Shaping a nanobody against formate dehydrogenase

A phenylalanine on a target helix, flanked by a lysine and a tryptophan, sat at the centre of this site. The target was a formate dehydrogenase sequence from a Gammaproteobacteria bacterium, possibly a single domain, and the binder was a 117-residue nanobody. All structures and binding effects here were computed, not measured, and may be mistaken.

Target: MTRPVKMINQIALNMSANGSHDEVALQVAQHLEKFWTGTMKTRVIKQCSIENTEFSLISRKALHYLEAMQKAKPS

Starting nanobody: QVQLVESGGGLVQAGDSLRLSCAASGRTSSIIDMGWFRQAPGKERERVASIFVPDGITDYADSVKGRFTISRDNAKRTLYLQMNTLKPEDTAVYYCAAADRSLRTYWGQGTQVTVSS

Folding the sequences together gives this model.
């Protein structure tokens, strides 16, 4: 359960100096869209909506972008 | 800064196994995520399996779960995909990919896997 949180937080931390928080969060979201299964993405989005305190601020922004990417997909 | 070279593809029959290899060279210490992707003709490239390098957590597409295993040999800087119980629908060009800590993504040239019935 906590492993996906640790993964996202580490990715976000690595990126934290590479631009604005919004730019970095979008890049993190694009990486997750590319590399993670639909099941893993759905699980971590749900976990953040229920209890976000373990997610960094950049990670929370990234998951909001990622959620928007899922909703924008046709059917 | 990172080069990826796939090998191990070929023509096999349904039910056979293959092991793909991806040799990584260059500045590999910065790699945080690696994976295998595939693209069949006329279809979008899809993720098959990935491994998060710092802690070894793996993730698989539902279509390959239980049949394919991703693994990494840290000493040789090689990523593997063990493909068991191959089906004709597994026919595709398979690509190795890696992302560094800045999320720059590197791709291999691809290796063809063809599974005949």
């Amino acid at each position: 359960m906590t492993r996906p949180v640790k993964m996202i937080n580490q990715i976000a931390l690595n990126m934290s100096a590479n631009g604005s928080h919004d730019e970095v969060a979008l890049q993190v979201a694009q990486h997750l869209e590319k590399f993670w299964t639909g099941t893993m993405k759905t699980r971590v989005i749900k976990q953040c909506s229920i209890e976000n305190t373990e997610f960094s601020l950049i990670s929370r922004k990234a998951l909001h972008y990622l959620e928007a990417m899922q909703k924008a997909k046709p059917s | 800064q990172v080069q990826l070279v796939e090998s191990g593809g070929g023509l096999v029959q349904a039910g056979d196994s293959l092991r793909l290899s991806c040799a990584a060279s260059g500045r590999t210490s910065s790699i945080i995520d690696m994976g295998w992707f595939r693209q069949a003709p006329g279809k979008e490239r899809e993720r098959v399996a990935s491994i998060f390098v710092p802690d070894g957590i793996t993730d698989y597409a539902d279509s390959v779960k239980g049949r394919f295993t991703i693994s990494r040999d840290n000493a040789k800087r090689t990523l593997y995909l063990q493909m068991n119980t191959l089906k004709p629908e597994d026919t595709a060009v398979y690509y190795c990919a890696a992302a560094d800590r800045s999320l720059r993504t590197y791709w291999g040239q691809g290796t063809q896997v063809t599974v005949s019935s």

Residues are numbered sequentially along each chain, not by an antibody scheme. The central phenylalanine, target F35, was surrounded by the binder's CDR1, CDR3 and framework residues F37 and R47. CDR2 reached toward target R3, M7, Q10 and I11. Each round changed the baseline, the best binder so far.

Round 1 tried D33E in CDR1, where the aspartate hydrogen-bonded to target H31 and lay against H31 and F35. Predicted affinity rose, and the swap entered the baseline. Glutamate kept those contacts and added a hydrogen bond to target W36, probably thanks to its longer reach. Binder A97 also settled against F35, while binder R47 lost its bond to the W36 backbone.

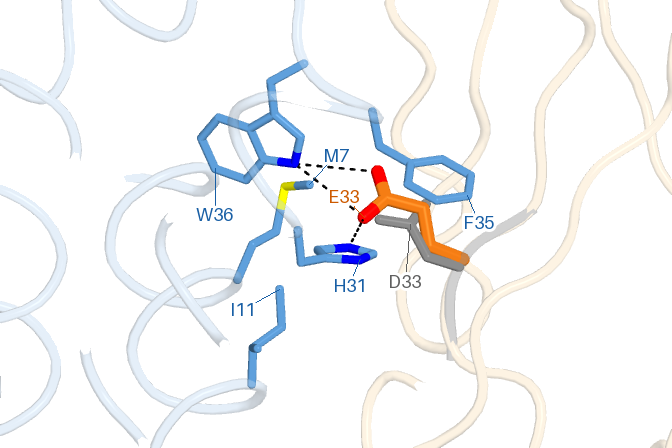
D33E, with the old side chain gray, the new one orange, and target residues including H31, F35 and W36 blue. Each close-up shows one of several predicted models, with close polar atoms joined by dashes; only those that persist from model to model count as bonds in the text.

Round 2 made T105R in CDR3, replacing a threonine that hydrogen-bonded to target K34 and touched F35. The modelled interface deteriorated badly, and threonine stayed. No reliable binding arrangement emerged, perhaps because a long, positive side chain was ill suited to a spot beside a lysine.

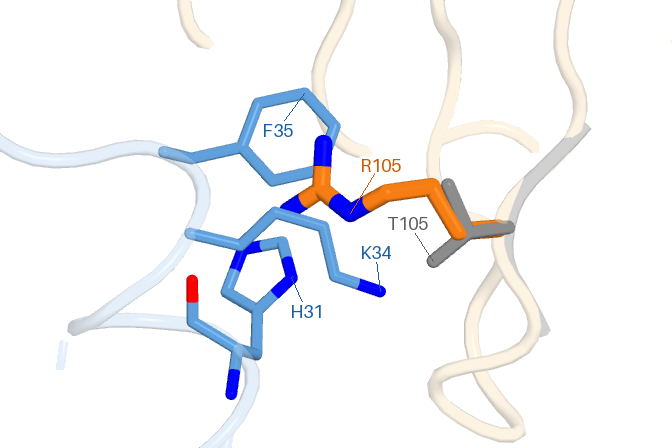
T105R overlaid on the baseline pose, with target H31, K34 and F35.

Round 3 combined A99N + S102T in CDR3. The alanine rested on target F35, while the serine only grazed M15 and N18. Predicted affinity fell steeply, and the pair was dropped. The binder could not be placed with confidence. Asparagine may have crowded the aromatic ring, but neither swap was tested alone.

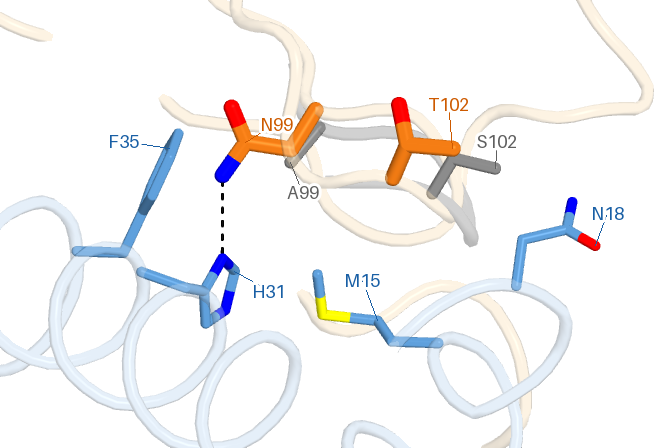
A99N + S102T, with target M15, N18, H31 and F35.

In round 4, L103Y replaced the CDR3 leucine that nestled among target I11, M15, V28 and H31. The modelled interface became much worse, so leucine remained. The model gave no dependable complex, possibly because this mostly hydrophobic patch could not accommodate a rigid ring with a hydroxyl.

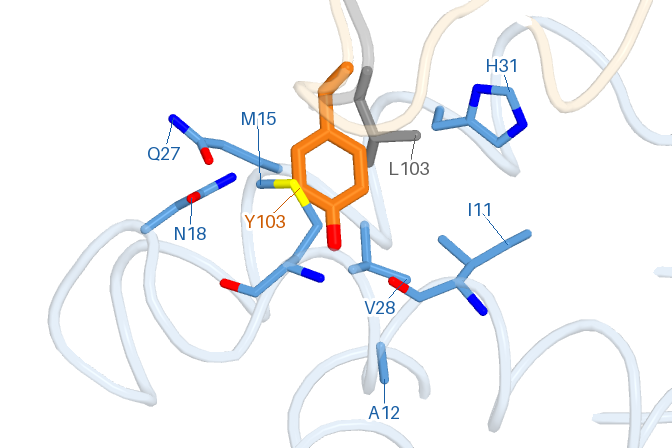
L103Y overlaid on the baseline pose, with target I11, M15, V28 and H31.

Round 5 tested E33K, at the glutamate that hydrogen-bonded to target H31 and W36. Predicted affinity dropped sharply, and the swap was discarded. The binder's position became uncertain. Lysine can donate hydrogen bonds but cannot accept them, so it probably could not stand in for the carboxylate.

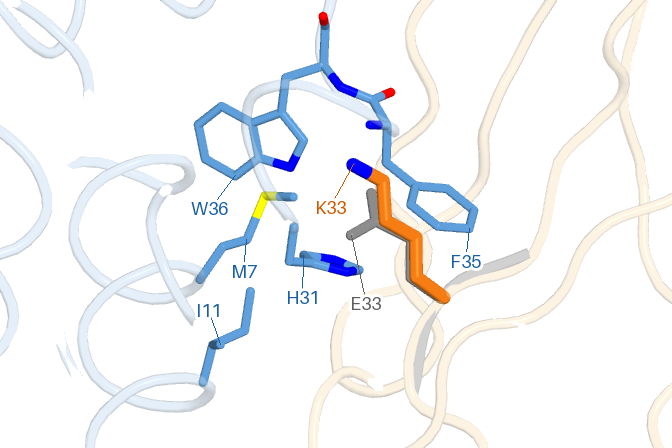
E33K overlaid on the baseline pose, with target H31, F35 and W36.

Round 6 returned to the leucine contacting target I11, M15, V28 and H31, this time with L103F. A large fall in predicted affinity left the baseline unchanged. Again no convincing complex formed. Since phenylalanine lacks tyrosine's hydroxyl, the ring's size or shape was the likelier problem for both.

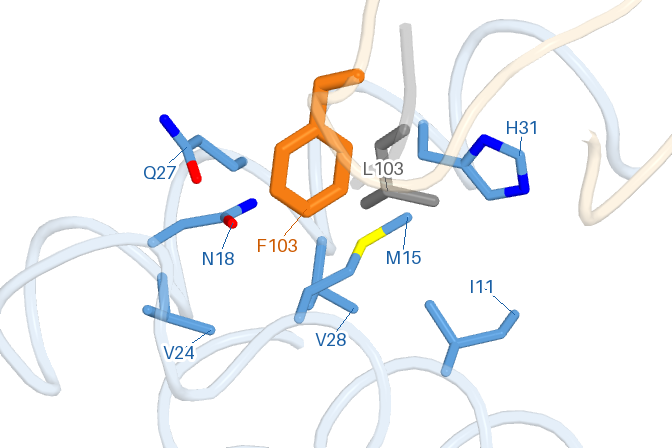
L103F, with target I11, M15, V28 and H31.

Round 7 introduced S50D in CDR2, where serine hydrogen-bonded to the backbone of target F35. The modelled interface deteriorated severely, and serine was retained. The variant had no trustworthy placement. A serine hydroxyl can donate to a backbone carbonyl, whereas aspartate would probably have pressed an unpaired charge against it.

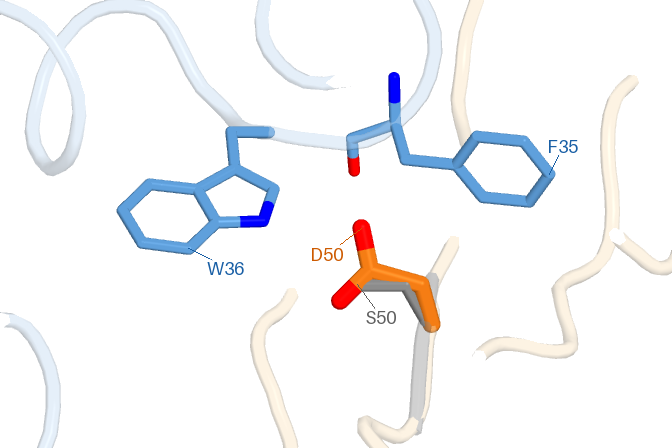
S50D overlaid on the baseline pose, with target F35 and W36.

Round 8 used E33A to shorten the side chain that touched target H31, F35 and W36. Predicted affinity fell a long way, so glutamate stayed. No clear binding mode remained. Alanine brought neither bulk nor positive charge, which suggested that losing the acidic side chain was costly in itself.

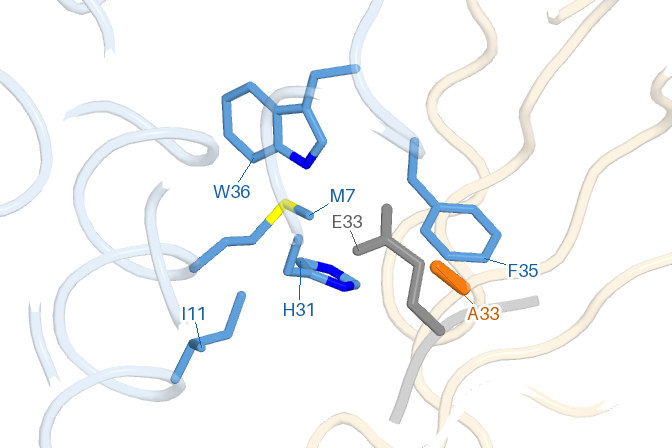
E33A, with target H31, F35 and W36.

Round 9 made F52Q in CDR2, where the ring lay across target M7, Q10 and I11. The modelled interface suffered heavily, and the swap was rejected. The model could not settle on a complex. A flexible, polar glutamine was presumably a poor cover for the hydrophobic methionine and isoleucine.

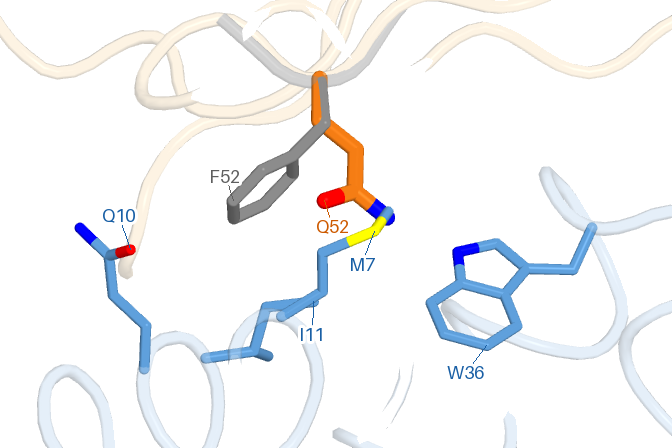
F52Q overlaid on the baseline pose, with target M7, Q10 and I11.

Round 10 tried P54H, at a CDR2 proline that leaned on target Q10. Predicted affinity declined greatly, and proline was kept. Histidine made no lasting target contact, and binder F52 also lost Q10, although binder L103 gained target Q27. Proline's constrained backbone may have held the loop against the helix.

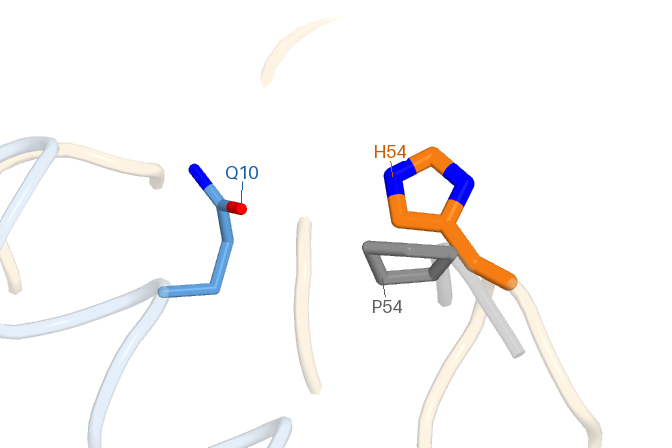
P54H, with target Q10.

Round 11 paired S102G + T105N in CDR3. The serine skimmed target M15 and N18, and the threonine hydrogen-bonded to K34 and touched F35. The modelled interface worsened considerably, and neither swap was carried forward. Glycine still skimmed the same residues, while asparagine only brushed K34 and F35, without the hydrogen bond. That loss was a plausible cause, though glycine might also have loosened the loop.

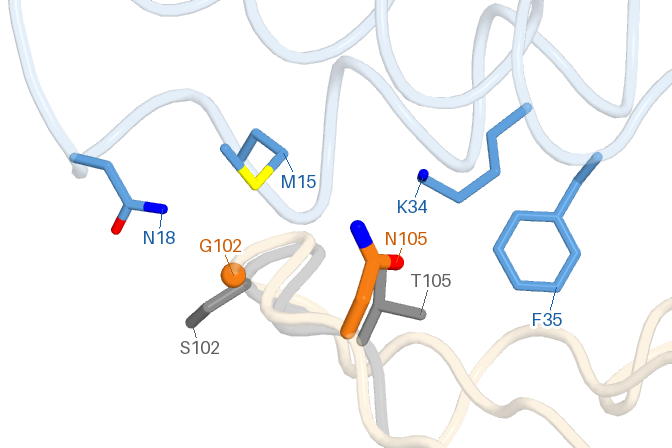
S102G + T105N, with target M15, N18, K34 and F35.

In round 12, A97I enlarged an alanine at the base of CDR3 that touched target F35. Predicted affinity plunged, and alanine remained. There was no credible docked arrangement, perhaps because the branched side chain took up room that the target's ring needed.

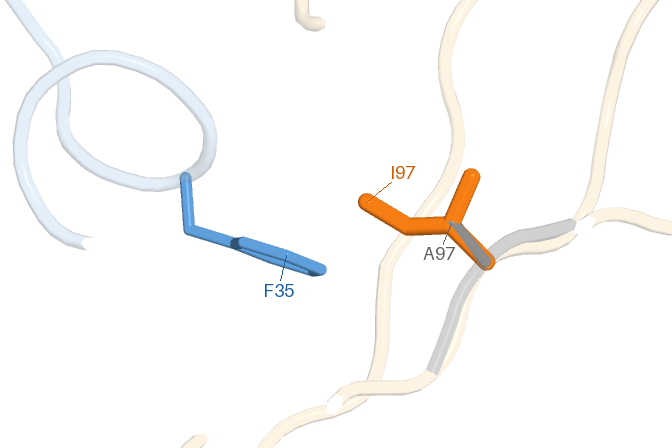
A97I overlaid on the baseline pose, with target F35.

Round 13 tested L103V against the leucine's partners, target I11, M15, V28 and H31. The modelled interface deteriorated greatly, and the baseline stood. The binder again lacked a reliable position. Valine was probably too short, which, together with the aromatic swaps, suggested that shape mattered here beyond hydrophobicity alone.

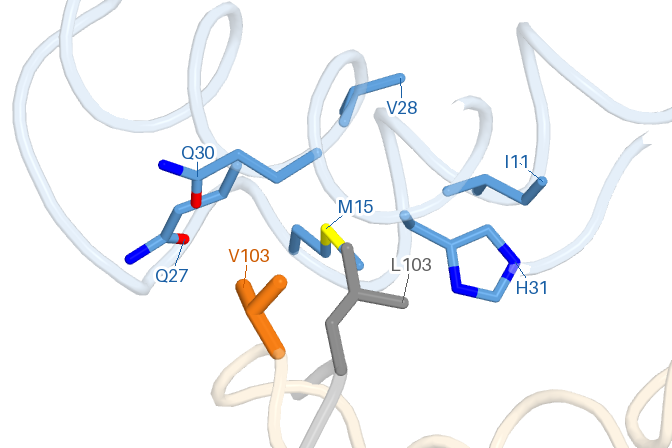
L103V, with target I11, M15, V28 and H31.

Round 14 made G35I in CDR1, at a binder glycine in only faint contact with target F35. Predicted affinity fell drastically, so glycine stayed. No well-defined complex resulted. Glycine's lack of a side chain may have left space for the target's ring, or suited the nanobody's own fold.

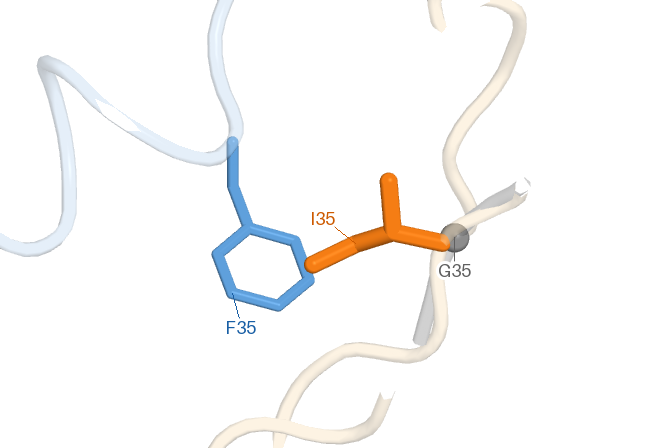
G35I overlaid on the baseline pose, with target F35.

Round 15 combined I57Q + D59N in CDR2. The isoleucine lay on target R3 and M7, while the aspartate hydrogen-bonded to the side chain and backbone of T37 and touched M40. The modelled interface improved, and both swaps joined the baseline. Glutamine hydrogen-bonded to R3 and kept M7, while asparagine held only M40. Binder R47 traded its bond to the target's F35 backbone for bonds to the target's E33 and W36 backbones, and came near the like-charged K41. The new bonds may have outweighed the losses, but neither swap could be credited separately.

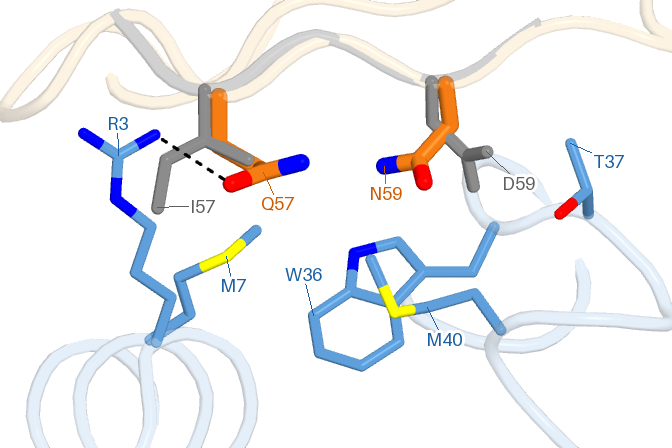
I57Q + D59N, with target R3, M7, T37 and M40.

Round 16 tried P54L, again at the proline resting on target Q10. Predicted affinity was much lower, and the swap was set aside. Leucine hardly reached Q10, and new contacts of binder Q57 with target R3 and binder L103 with target Q27 did not compensate. With polar and hydrophobic replacements faring alike, proline's particular geometry seemed to matter.

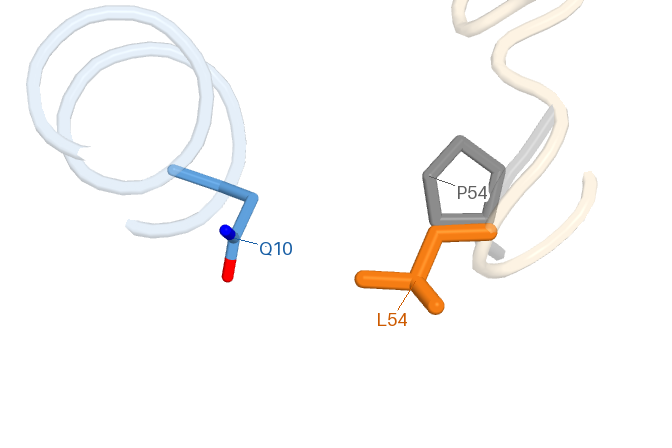
P54L, with target Q10.

Round 17 made Q57F, replacing the glutamine that hydrogen-bonded to target R3 and touched M7. Predicted affinity rose, and phenylalanine was adopted. The ring lay against R3, M7 and M40, while binder D55 formed a salt bridge with R3 and binder N59 regained contact with target T37. Binder R47 lost its bond to the target's E33 backbone but moved clear of K41. Broader hydrophobic contact and better charge pairing probably outweighed the lost hydrogen bonds.

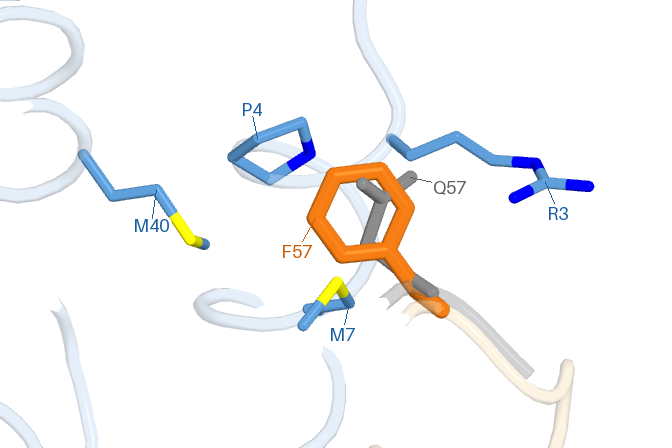
Q57F, with target R3, P4, M7 and M40.

The best design overall carried D33E + I57F + D59N. Its predicted affinity was far above that of the starting nanobody, and its interface was modelled with confidence.

Final nanobody: QVQLVESGGGLVQAGDSLRLSCAASGRTSSIIEMGWFRQAPGKERERVASIFVPDGFTNYADSVKGRFTISRDNAKRTLYLQMNTLKPEDTAVYYCAAADRSLRTYWGQGTQVTVSS

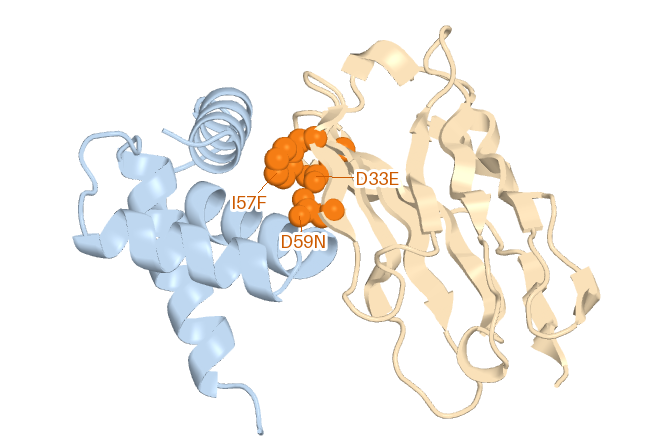
The final complex, with the target pale blue, the binder pale orange, and side chains that differ from the start as orange spheres.

The predictions favored a close fit around target F35, with small binder residues G35, A97 and A99 beside framework F37 and R47. They favored glutamate at binder position 33 to reach target H31 and W36, serine at 50 for the F35 backbone, and threonine at 105 for K34. Leucine at 103 best suited the patch around target I11, M15 and V28. In CDR2, the preferred arrangement was phenylalanine at 52 and 57 over the target's hydrophobic residues, proline at 54 against Q10, and D55 paired with R3. Asparagine at 59 was accepted but never tested alone. The predictions argued against added bulk near target F35, positive charge at binder 33 or 105, an acid at 50, removing the acid at 33, the ring at 52 or the proline at 54, and either an aromatic or a shorter side chain at 103.